# Antibody variants against a RelE/ParE family toxin

The target was a RelE/ParE family toxin from a type II toxin-antitoxin system of Actinomycetes. Its site was a largely helical surface, bordered by the N-terminal loop and strand, and the binder was an antibody Fv.

Target sequence: MSDAWTWHFNPDFDHVAAGLPLEVVSEVERLAEQLAVLGDTAAAAGRGSSHGDGLRTLDIFGGRGFFVYIAMDRMRMIFIVRVVWPH

Starting Fv: VH: QVQLVQSGAEVKKPGASVKVSCKASGYNLPGGGFNWVRQAPRQGLEWMGMILWFFGITRYAQKFKDRVTMTRDTSTSTVYMELSSLRSEDTAVYYCARMLVGPRSLRYTDYWGQGTLVTVSS VL: DIVMTQTPLSLSVTPGQPASISCRSSESLLNYKGLTYLYWYLHKPGQPPQLLIYLVSNRFSGVPDRFSGSGSGTDFTLKISRVEAEDVGVYYCMQSTVVPYTFGGGTKVEIK

A model of the two together, with the target as the first chain:
């Protein structure tokens, strides 16, 4: 039985990350891989949303941007749902 | 130049605890984390768990979950592994090893500390 | 847990001759992105382990090209085309697809 965690752009790469600078995409991917490595503790890495919807936020480049993810424990999946790079 | 320098050898009695340190230098630490791996006499390598550096969050092998604690101190670039309720079977060399976690799902453990011998004897 | 089985347990090799080490996993190590988290380490006497091969077949920086890795799914091989005296030690395969990460039992390589 595989206990491996996976991560994904949701709904896909184009909706979440198309048009971002390569270094921004690379940083999001690096942190997403670390979230998958954390597995069932991945939700603790990010800060919670004010909406209580399970969404978590992680800053990138010292807060110059951020991304939003959700960790789905039963599926063992990390979904990257939004990347914000206002530059 | 990456270097991982571990604390010195320890001799402990059964039931005690040990805390091994691993000081990292020569690279930017936010890029990954650290595995802890041990080798008992005449045995192979055994993964104990890991800590991701940026987050300070851990994952442990089930075998050690109730007895191991891994922490880090960002101000000294040091990671720690503490193993409690020691038994003679815990006699081993304990290694910290850097785990790189990169983009495009790249990851591997590349640089290892020199090892710390922990001897548990009654 | 994924069990990693190495064969042989030991090898005695004449210098300059090839060596081949097998590693088999109890489950596929292929992940959803088409990557296989399979690694080879060398543990030389008196030294910490050192990384040789990552992601099945990629040589780590500074590793001589006489080392090569191959395989897929559950069946993996490390080859040394010409064994040298500095290659003596215990070789381990390791997987990091699934926690807990697990090592093979090791293959001791000696010079005859």
């Amino acid at each position: 039985m595989s206990d491996a965690w996976t991560w994904h752009f949701n709904p896909d790469f184009d909706h979440v990350a198309a048009g971002l600078p390569l270094e921004v995409v690379s940083e999001v991917e690096r942190l997403a891989e670390q979230l998958a490595v954390l597995g069932d503790t991945a939700a603790a890495a990010g800060r919670g949303s004010s909406h209580g919807d399970g969404l978590r936020t992680l800053d990138i480049f010292g807060g110059r941007g951020f991304f939003v993810y959700i960790a789905m424990d039963r599926m063992r999946m990390i979904f990257i749902v939004r990347v914000v790079w206002p530059h | 130049q990456v270097q991982l320098v571990q604390s010195g050898a320890e001799v402990k009695k059964p039931g005690a605890s040990v805390k091994v340190s691993c000081k990292a230098s020569g690279y930017n630490l936010p890029g990954g984390g650290f595995n802890w791996v041990r080798q008992a006499p005449r045995q192979g390598l055994e993964w104990m768990g890991m800590i991701l550096w940026f987050f300070g969050i851990t994952r442990y092998a089930q075998k050690f979950k109730d007895r191991v604690t891994m922490t880090r101190d960002t101000s000294t670039s040091t990671v720690y592994m503490e193993l409690s309720s020691l038994r003679s079977e815990d006699t081993a060399v304990y290694y910290c090893a850097r785990m790189l976690v990169g983009p495009r799902s790249l990851r591997y453990t590349d640089y290892w500390g020199q090892g710390t011998l922990v001897t548990v004897s009654s | 847990d994924i069990v990693m089985t190495q064969t042989p347990l030991s090898l005695s090799v004449t210098p300059g001759q090839p060596a081949s080490i097998s590693c088999r996993s109890s489950e596929s190590l292929l992940n959803y992105k088409g990557l296989t988290y399979l690694y080879w380490y060398l543990h030389k006497p008196g030294q910490p382990p050192q990384l040789l091969i990552y992601l099945v077949s990629n040589r780590f920086s500074g590793v001589p090209d006489r080392f090569s890795g191959s395989g897929s799914g559950t069946d993996f091989t490390l080859k040394i085309s010409r064994v040298e005296a500095e290659d003596v030690g215990v070789y381990y395969c390791m997987q990091s697809t699934v926690v807990p990460y697990t090592f093979g039992g090791g293959t001791k390589v000696e010079i005859k």

All structures and binding outcomes here were predictions, with no experimental measurements behind them. Numbering is sequential along each chain; antibody residues are marked heavy or light, and unmarked residues belong to the target.

At the start, CDR-H2 covered a mostly hydrophobic patch around target V37, L38 and A45. Heavy S105, heavy R107 and light Y37 surrounded target E33, while CDR-L1 and CDR-L3 lay along the N-terminal segment. Each round modified the incumbent, the best design so far.

## 1. Heavy R107→H

Introducing heavy R107→H left predicted binding steady, and the starting design stayed. In CDR-H3, arginine had formed a salt bridge with target E33 and packed against V37. Histidine only grazed V37, and heavy R59 lost its hydrogen bond to the L38 backbone. The contacts did not explain why these losses cost so little.

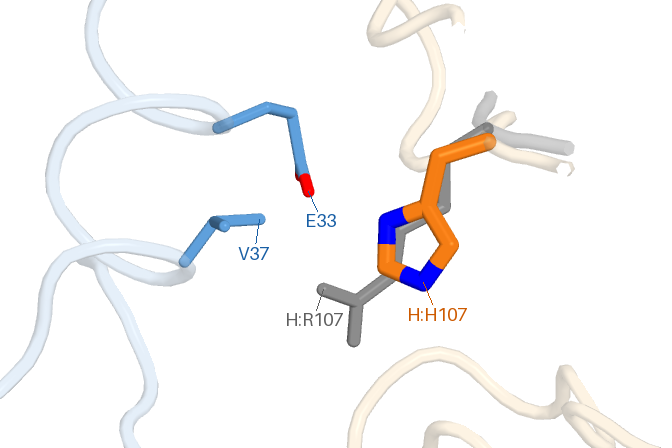
Heavy R107→H, with the old side chain gray, the new one orange, and target E33 and V37 blue. The close-ups each come from a single predicted structure, whose polar contacts are dashed; the text counts only contacts that most of the models share.

## 2. Light T97→L

The light T97→L variant was a stronger predicted binder and became the incumbent. Threonine in CDR-L3 had scarcely reached target A4, whereas leucine packed against it. The longer nonpolar side chain probably suited the alanine methyl group, outweighing the loss of packing between heavy R107 and target V37.

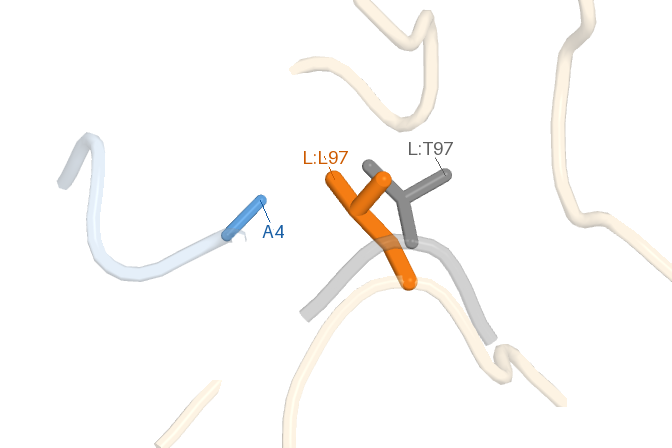
Light T97→L beside target A4.

## 3. Heavy S105→A

The heavy S105→A substitution was neutral for computed affinity and was not kept. Removing this CDR-H3 hydroxyl removed its hydrogen bond to target E33, but the backbone bond survived, and heavy F55 gained packing on L31. The hydroxyl seemed dispensable, perhaps because E33 had other partners.

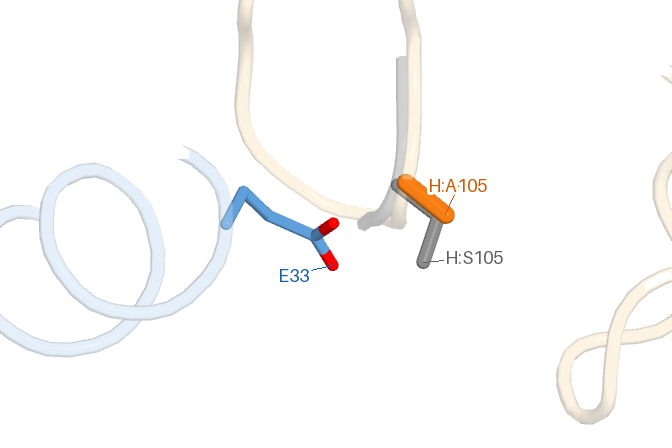
Heavy S105→A beside target E33.

## 4. Heavy P30→D

With heavy P30→D, modelled binding became far tighter, giving a new incumbent. The backbone at this CDR-H1 position had hydrogen-bonded to target R30 and now also engaged Q34, although light Y32 lost packing on W7. The aspartate showed no salt bridge, so the benefit may have come from releasing proline's constraint on the backbone.

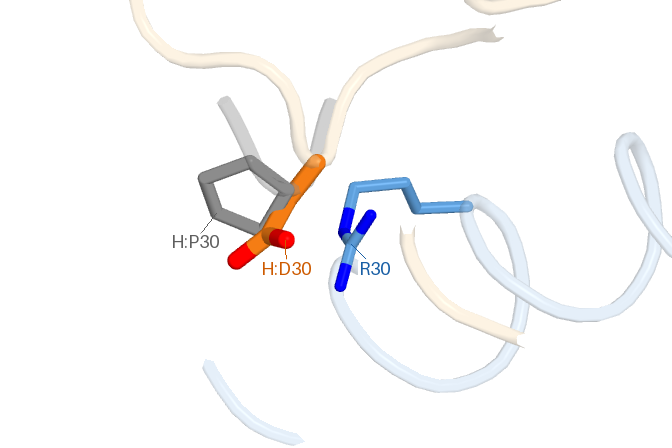
Heavy P30→D near target R30.

## 5. Heavy D30→A/R104→Q

The heavy D30→A/R104→Q variant was predicted to bind more weakly than the incumbent and was dropped. Alanine preserved the backbone bonds to target R30 and Q34, and glutamine in CDR-H3, like arginine, merely brushed E33. Elsewhere, heavy T58 lost its backbone bond to T41, and light Y32 regained packing on W7. Neither substitution could be blamed individually.

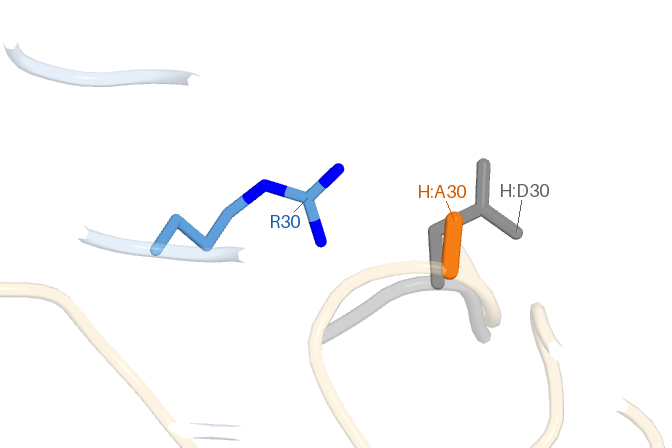
Heavy D30→A near target R30.

## 6. Heavy T58→A

The heavy T58→A substitution enhanced predicted affinity and was carried forward. This CDR-H2 residue gave up its backbone hydrogen bond to target T41, leaving only a marginal contact. A smaller side chain might have helped the loop settle, but the contacts offered no explanation.

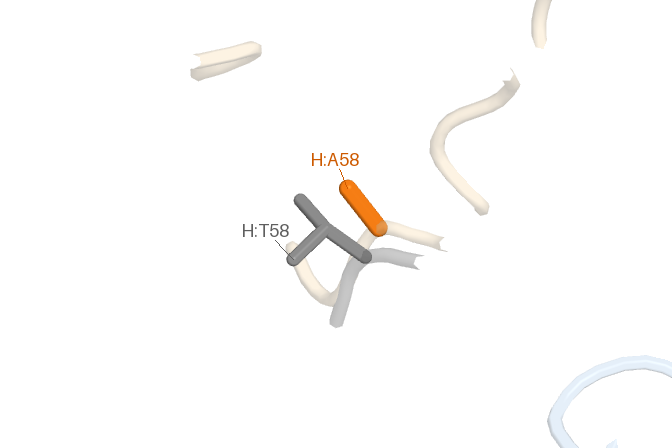
Heavy T58→A, with no target residue near enough to draw.

## 7. Light Y32→H

When light Y32→H was introduced, computed binding held steady, so tyrosine stayed. Histidine in CDR-L1 retained the packing on target T6 and the hydrogen bond to the W7 backbone, but lost H8. Light K33 exchanged its E33 salt bridge for packing on W7. A smaller polar ring apparently served this strand equally well.

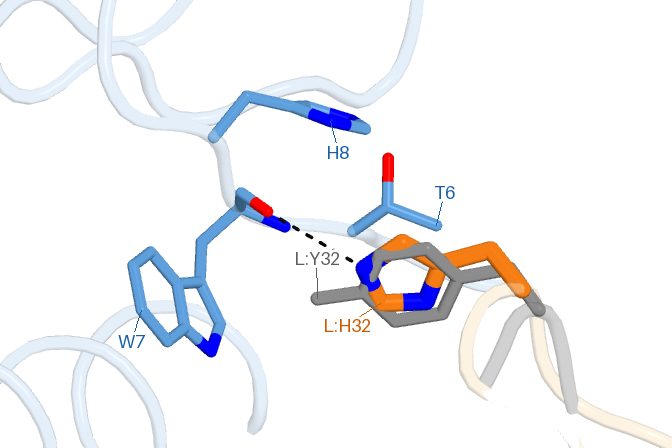
Light Y32→H along target T6, W7 and H8.

## 8. Light K33→R

The light K33→R variant was no different from the incumbent in predicted binding and was set aside. Lysine in CDR-L1 had formed a salt bridge with target E33; arginine instead lay against W7 and hydrogen-bonded to its backbone. These arrangements were plausibly of similar worth.

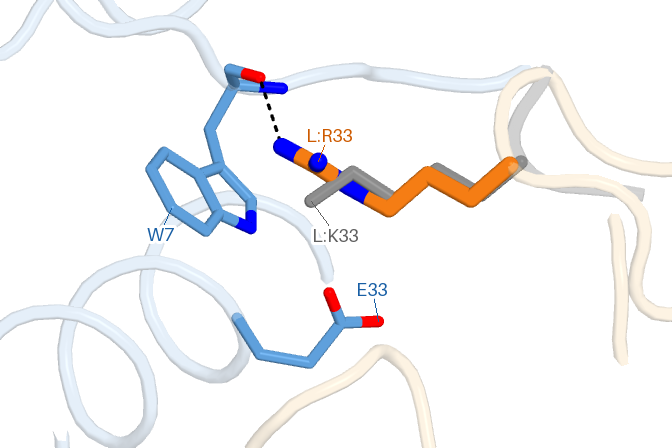
Light K33→R with target W7 and E33.

## 9. Heavy R107→Y

The heavy R107→Y substitution reduced modelled affinity and was rejected. In this incumbent, arginine only skimmed target V37, while tyrosine packed on E33 and V37 and hydrogen-bonded to E33. The added contacts did not account for the decline; a bulky neutral ring may have shielded the carboxylate from water without compensating for it.

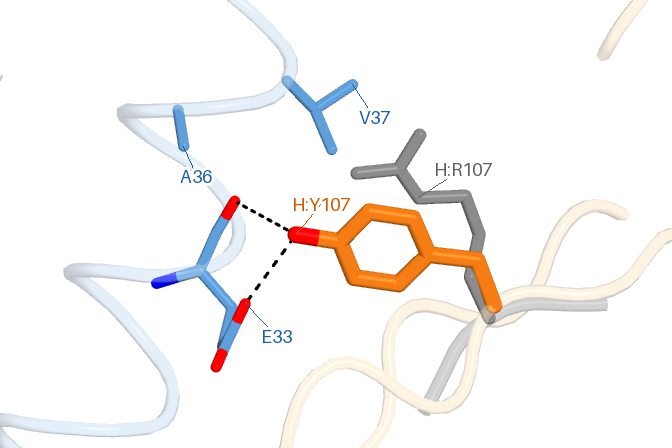
Heavy R107→Y with target E33, A36 and V37.

## 10. Heavy G32→H

Introducing heavy G32→H left expected binding about the same, and glycine stayed. Both residues made only glancing contact with target Q34, suggesting that this CDR-H1 position had room for a ring but offered histidine little to grip.

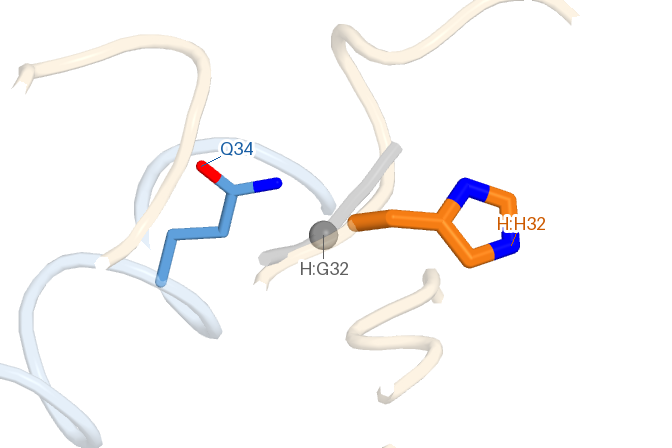
Heavy G32→H near target Q34.

## 11. Heavy R59→D

The heavy R59→D variant was a weaker predicted binder and was discarded. Arginine in CDR-H2 had hydrogen-bonded to the backbones of target V37 and L38, packed on L38 and formed a salt bridge with D40. Aspartate hardly reached L38, and was probably too short as well as unfavorably charged near D40. Heavy I57 also lost A44, and new packing by heavy F55 on L35 and by light Y32 and light K33 on W7 did not compensate.

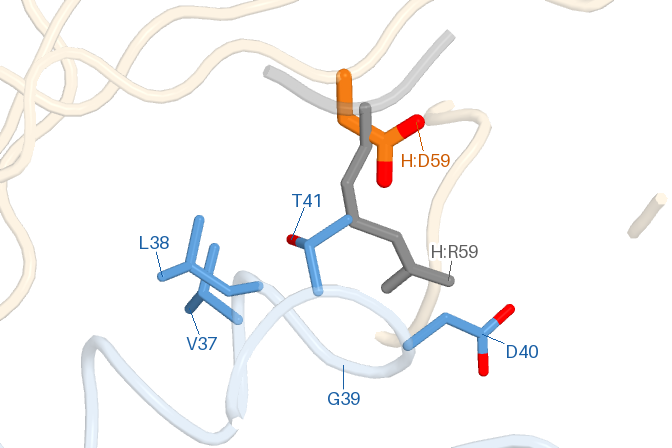
Heavy R59→D beside target V37 through T41.

## 12. Light Y101→I

The light Y101→I substitution was neutral for predicted affinity and was not retained. Tyrosine in CDR-L3 had just grazed target V37, and isoleucine made no consistent contact, as suited a peripheral position. Changes elsewhere, including more contact between light Y32 and target W7 and loss of the light K33 salt bridge, apparently balanced out.

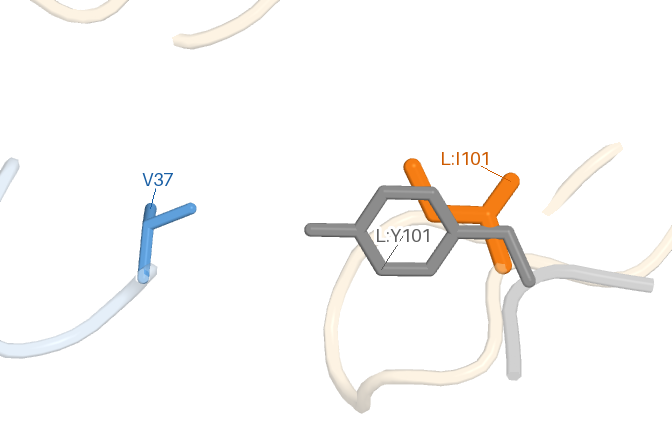
Light Y101→I near target V37.

## 13. Heavy P103→Y

With heavy P103→Y, modelled binding was steady, and the incumbent stood. Proline in CDR-H3 had lightly touched target E33, whereas tyrosine packed on E29. Heavy F55 and light K33 also gained packing, but heavy S105 lost its backbone bond to E33, perhaps cancelling the benefit.

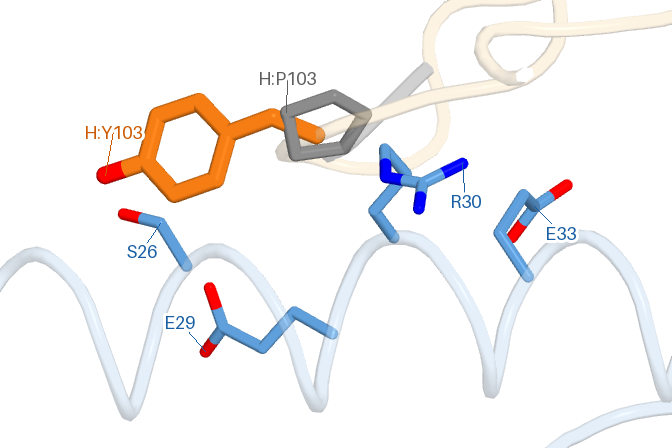
Heavy P103→Y with target S26, E29, R30 and E33.

## 14. Heavy G32→Y/light Y32→D

The heavy G32→Y/light Y32→D variant was predicted to bind more strongly and became the incumbent. Heavy Y32, like glycine, scarcely met target Q34. Light D32 kept packing on T6 but lost H8 and the bond to the W7 backbone.

In CDR-H3, heavy V101 and heavy R104 gained backbone bonds to target Q34 and E29 respectively, and heavy P103 packed on S26. Against that, heavy I57 lost A44, and E33 lost its heavy S105 backbone bond and light K33 salt bridge. A reseating of CDR-H3 along the helix could explain the gain, but neither substitution was tested alone.

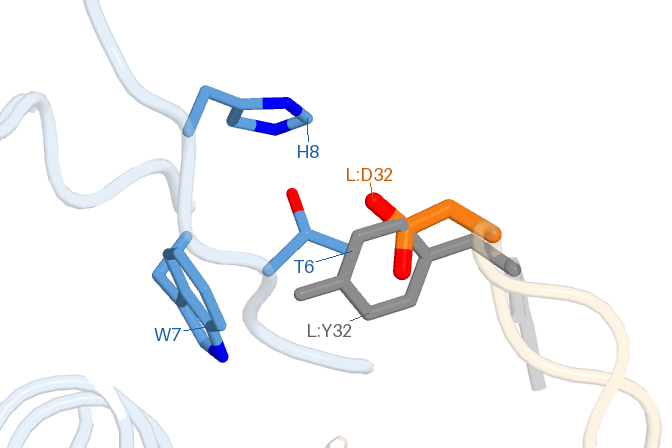
Light Y32→D along target T6, W7 and H8.

## 15. Heavy R107→Y

On this background, heavy R107→Y again reduced computed affinity, and arginine stayed. Its salt bridge to target E33 gave way to a hydrogen bond and packing, while V37 contact persisted. Heavy I57 and heavy S105 recovered their lost contacts, but heavy D30 and heavy V101 lost backbone bonds to R30 and Q34 respectively, and heavy P103 left S26. Since histidine had been tolerated earlier, tyrosine's bulk seemed a likelier cause than lost charge alone.

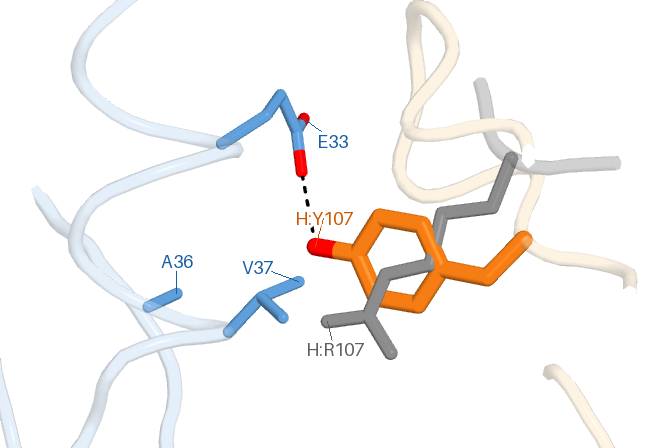
Heavy R107→Y beside target E33, A36 and V37.

## 16. Heavy D30→L

Introducing heavy D30→L left predicted binding unchanged, and aspartate stayed. Leucine preserved the backbone bonds to target R30 and Q34, supporting the inference that replacing proline had mattered more than adding a negative charge.

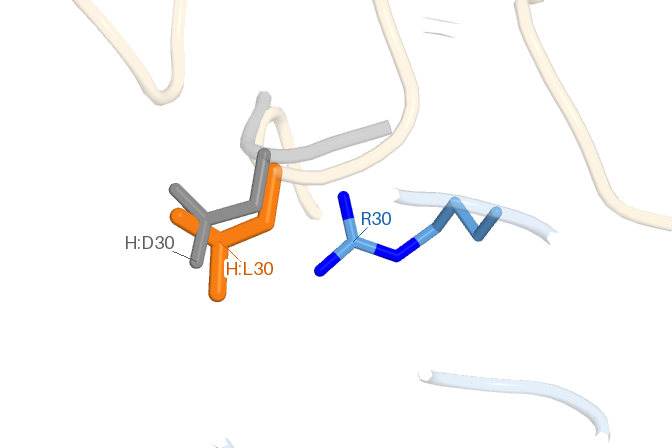
Heavy D30→L near target R30.

## The final design and the target's preferences

The best design came from round 14 and was predicted to bind far better than the start. It carried heavy P30→D/G32→Y/T58→A and light Y32→D/T97→L, and its interface was modelled with confidence.

Final Fv: VH: QVQLVQSGAEVKKPGASVKVSCKASGYNLDGYGFNWVRQAPRQGLEWMGMILWFFGIARYAQKFKDRVTMTRDTSTSTVYMELSSLRSEDTAVYYCARMLVGPRSLRYTDYWGQGTLVTVSS VL: DIVMTQTPLSLSVTPGQPASISCRSSESLLNDKGLTYLYWYLHKPGQPPQLLIYLVSNRFSGVPDRFSGSGSGTDFTLKISRVEAEDVGVYYCMQSLVVPYTFGGGTKVEIK

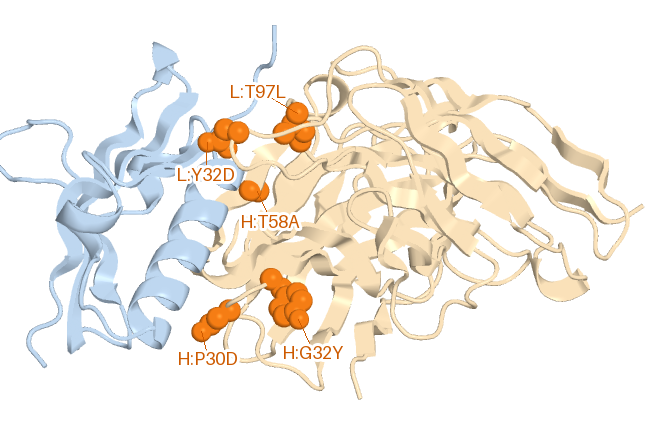
The final complex, with the target pale blue, the binder pale orange and side chains differing from the start as orange spheres.

The predictions favored a design with hydrophobic CDR-H2 side chains, heavy M50, L52, F54, F55 and I57, over the patch around target L31, V37, L38 and A45, although these positions were never varied. Beside them, heavy 59 favored arginine, a long hydrogen-bond donor able to reach the target backbone. Heavy V101 and heavy P103 lay along the helix, while heavy R107, light Y37 and the replaceable heavy S105 gave target E33 polar partners.

At the edges, the predictions favored leucine at light 97 against target A4, alanine at heavy 58, aspartate or leucine at heavy 30, and heavy Y32 together with light D32. They argued against proline at heavy 30, aspartate at heavy 59, tyrosine at heavy 107 and the heavy D30→A/R104→Q pair.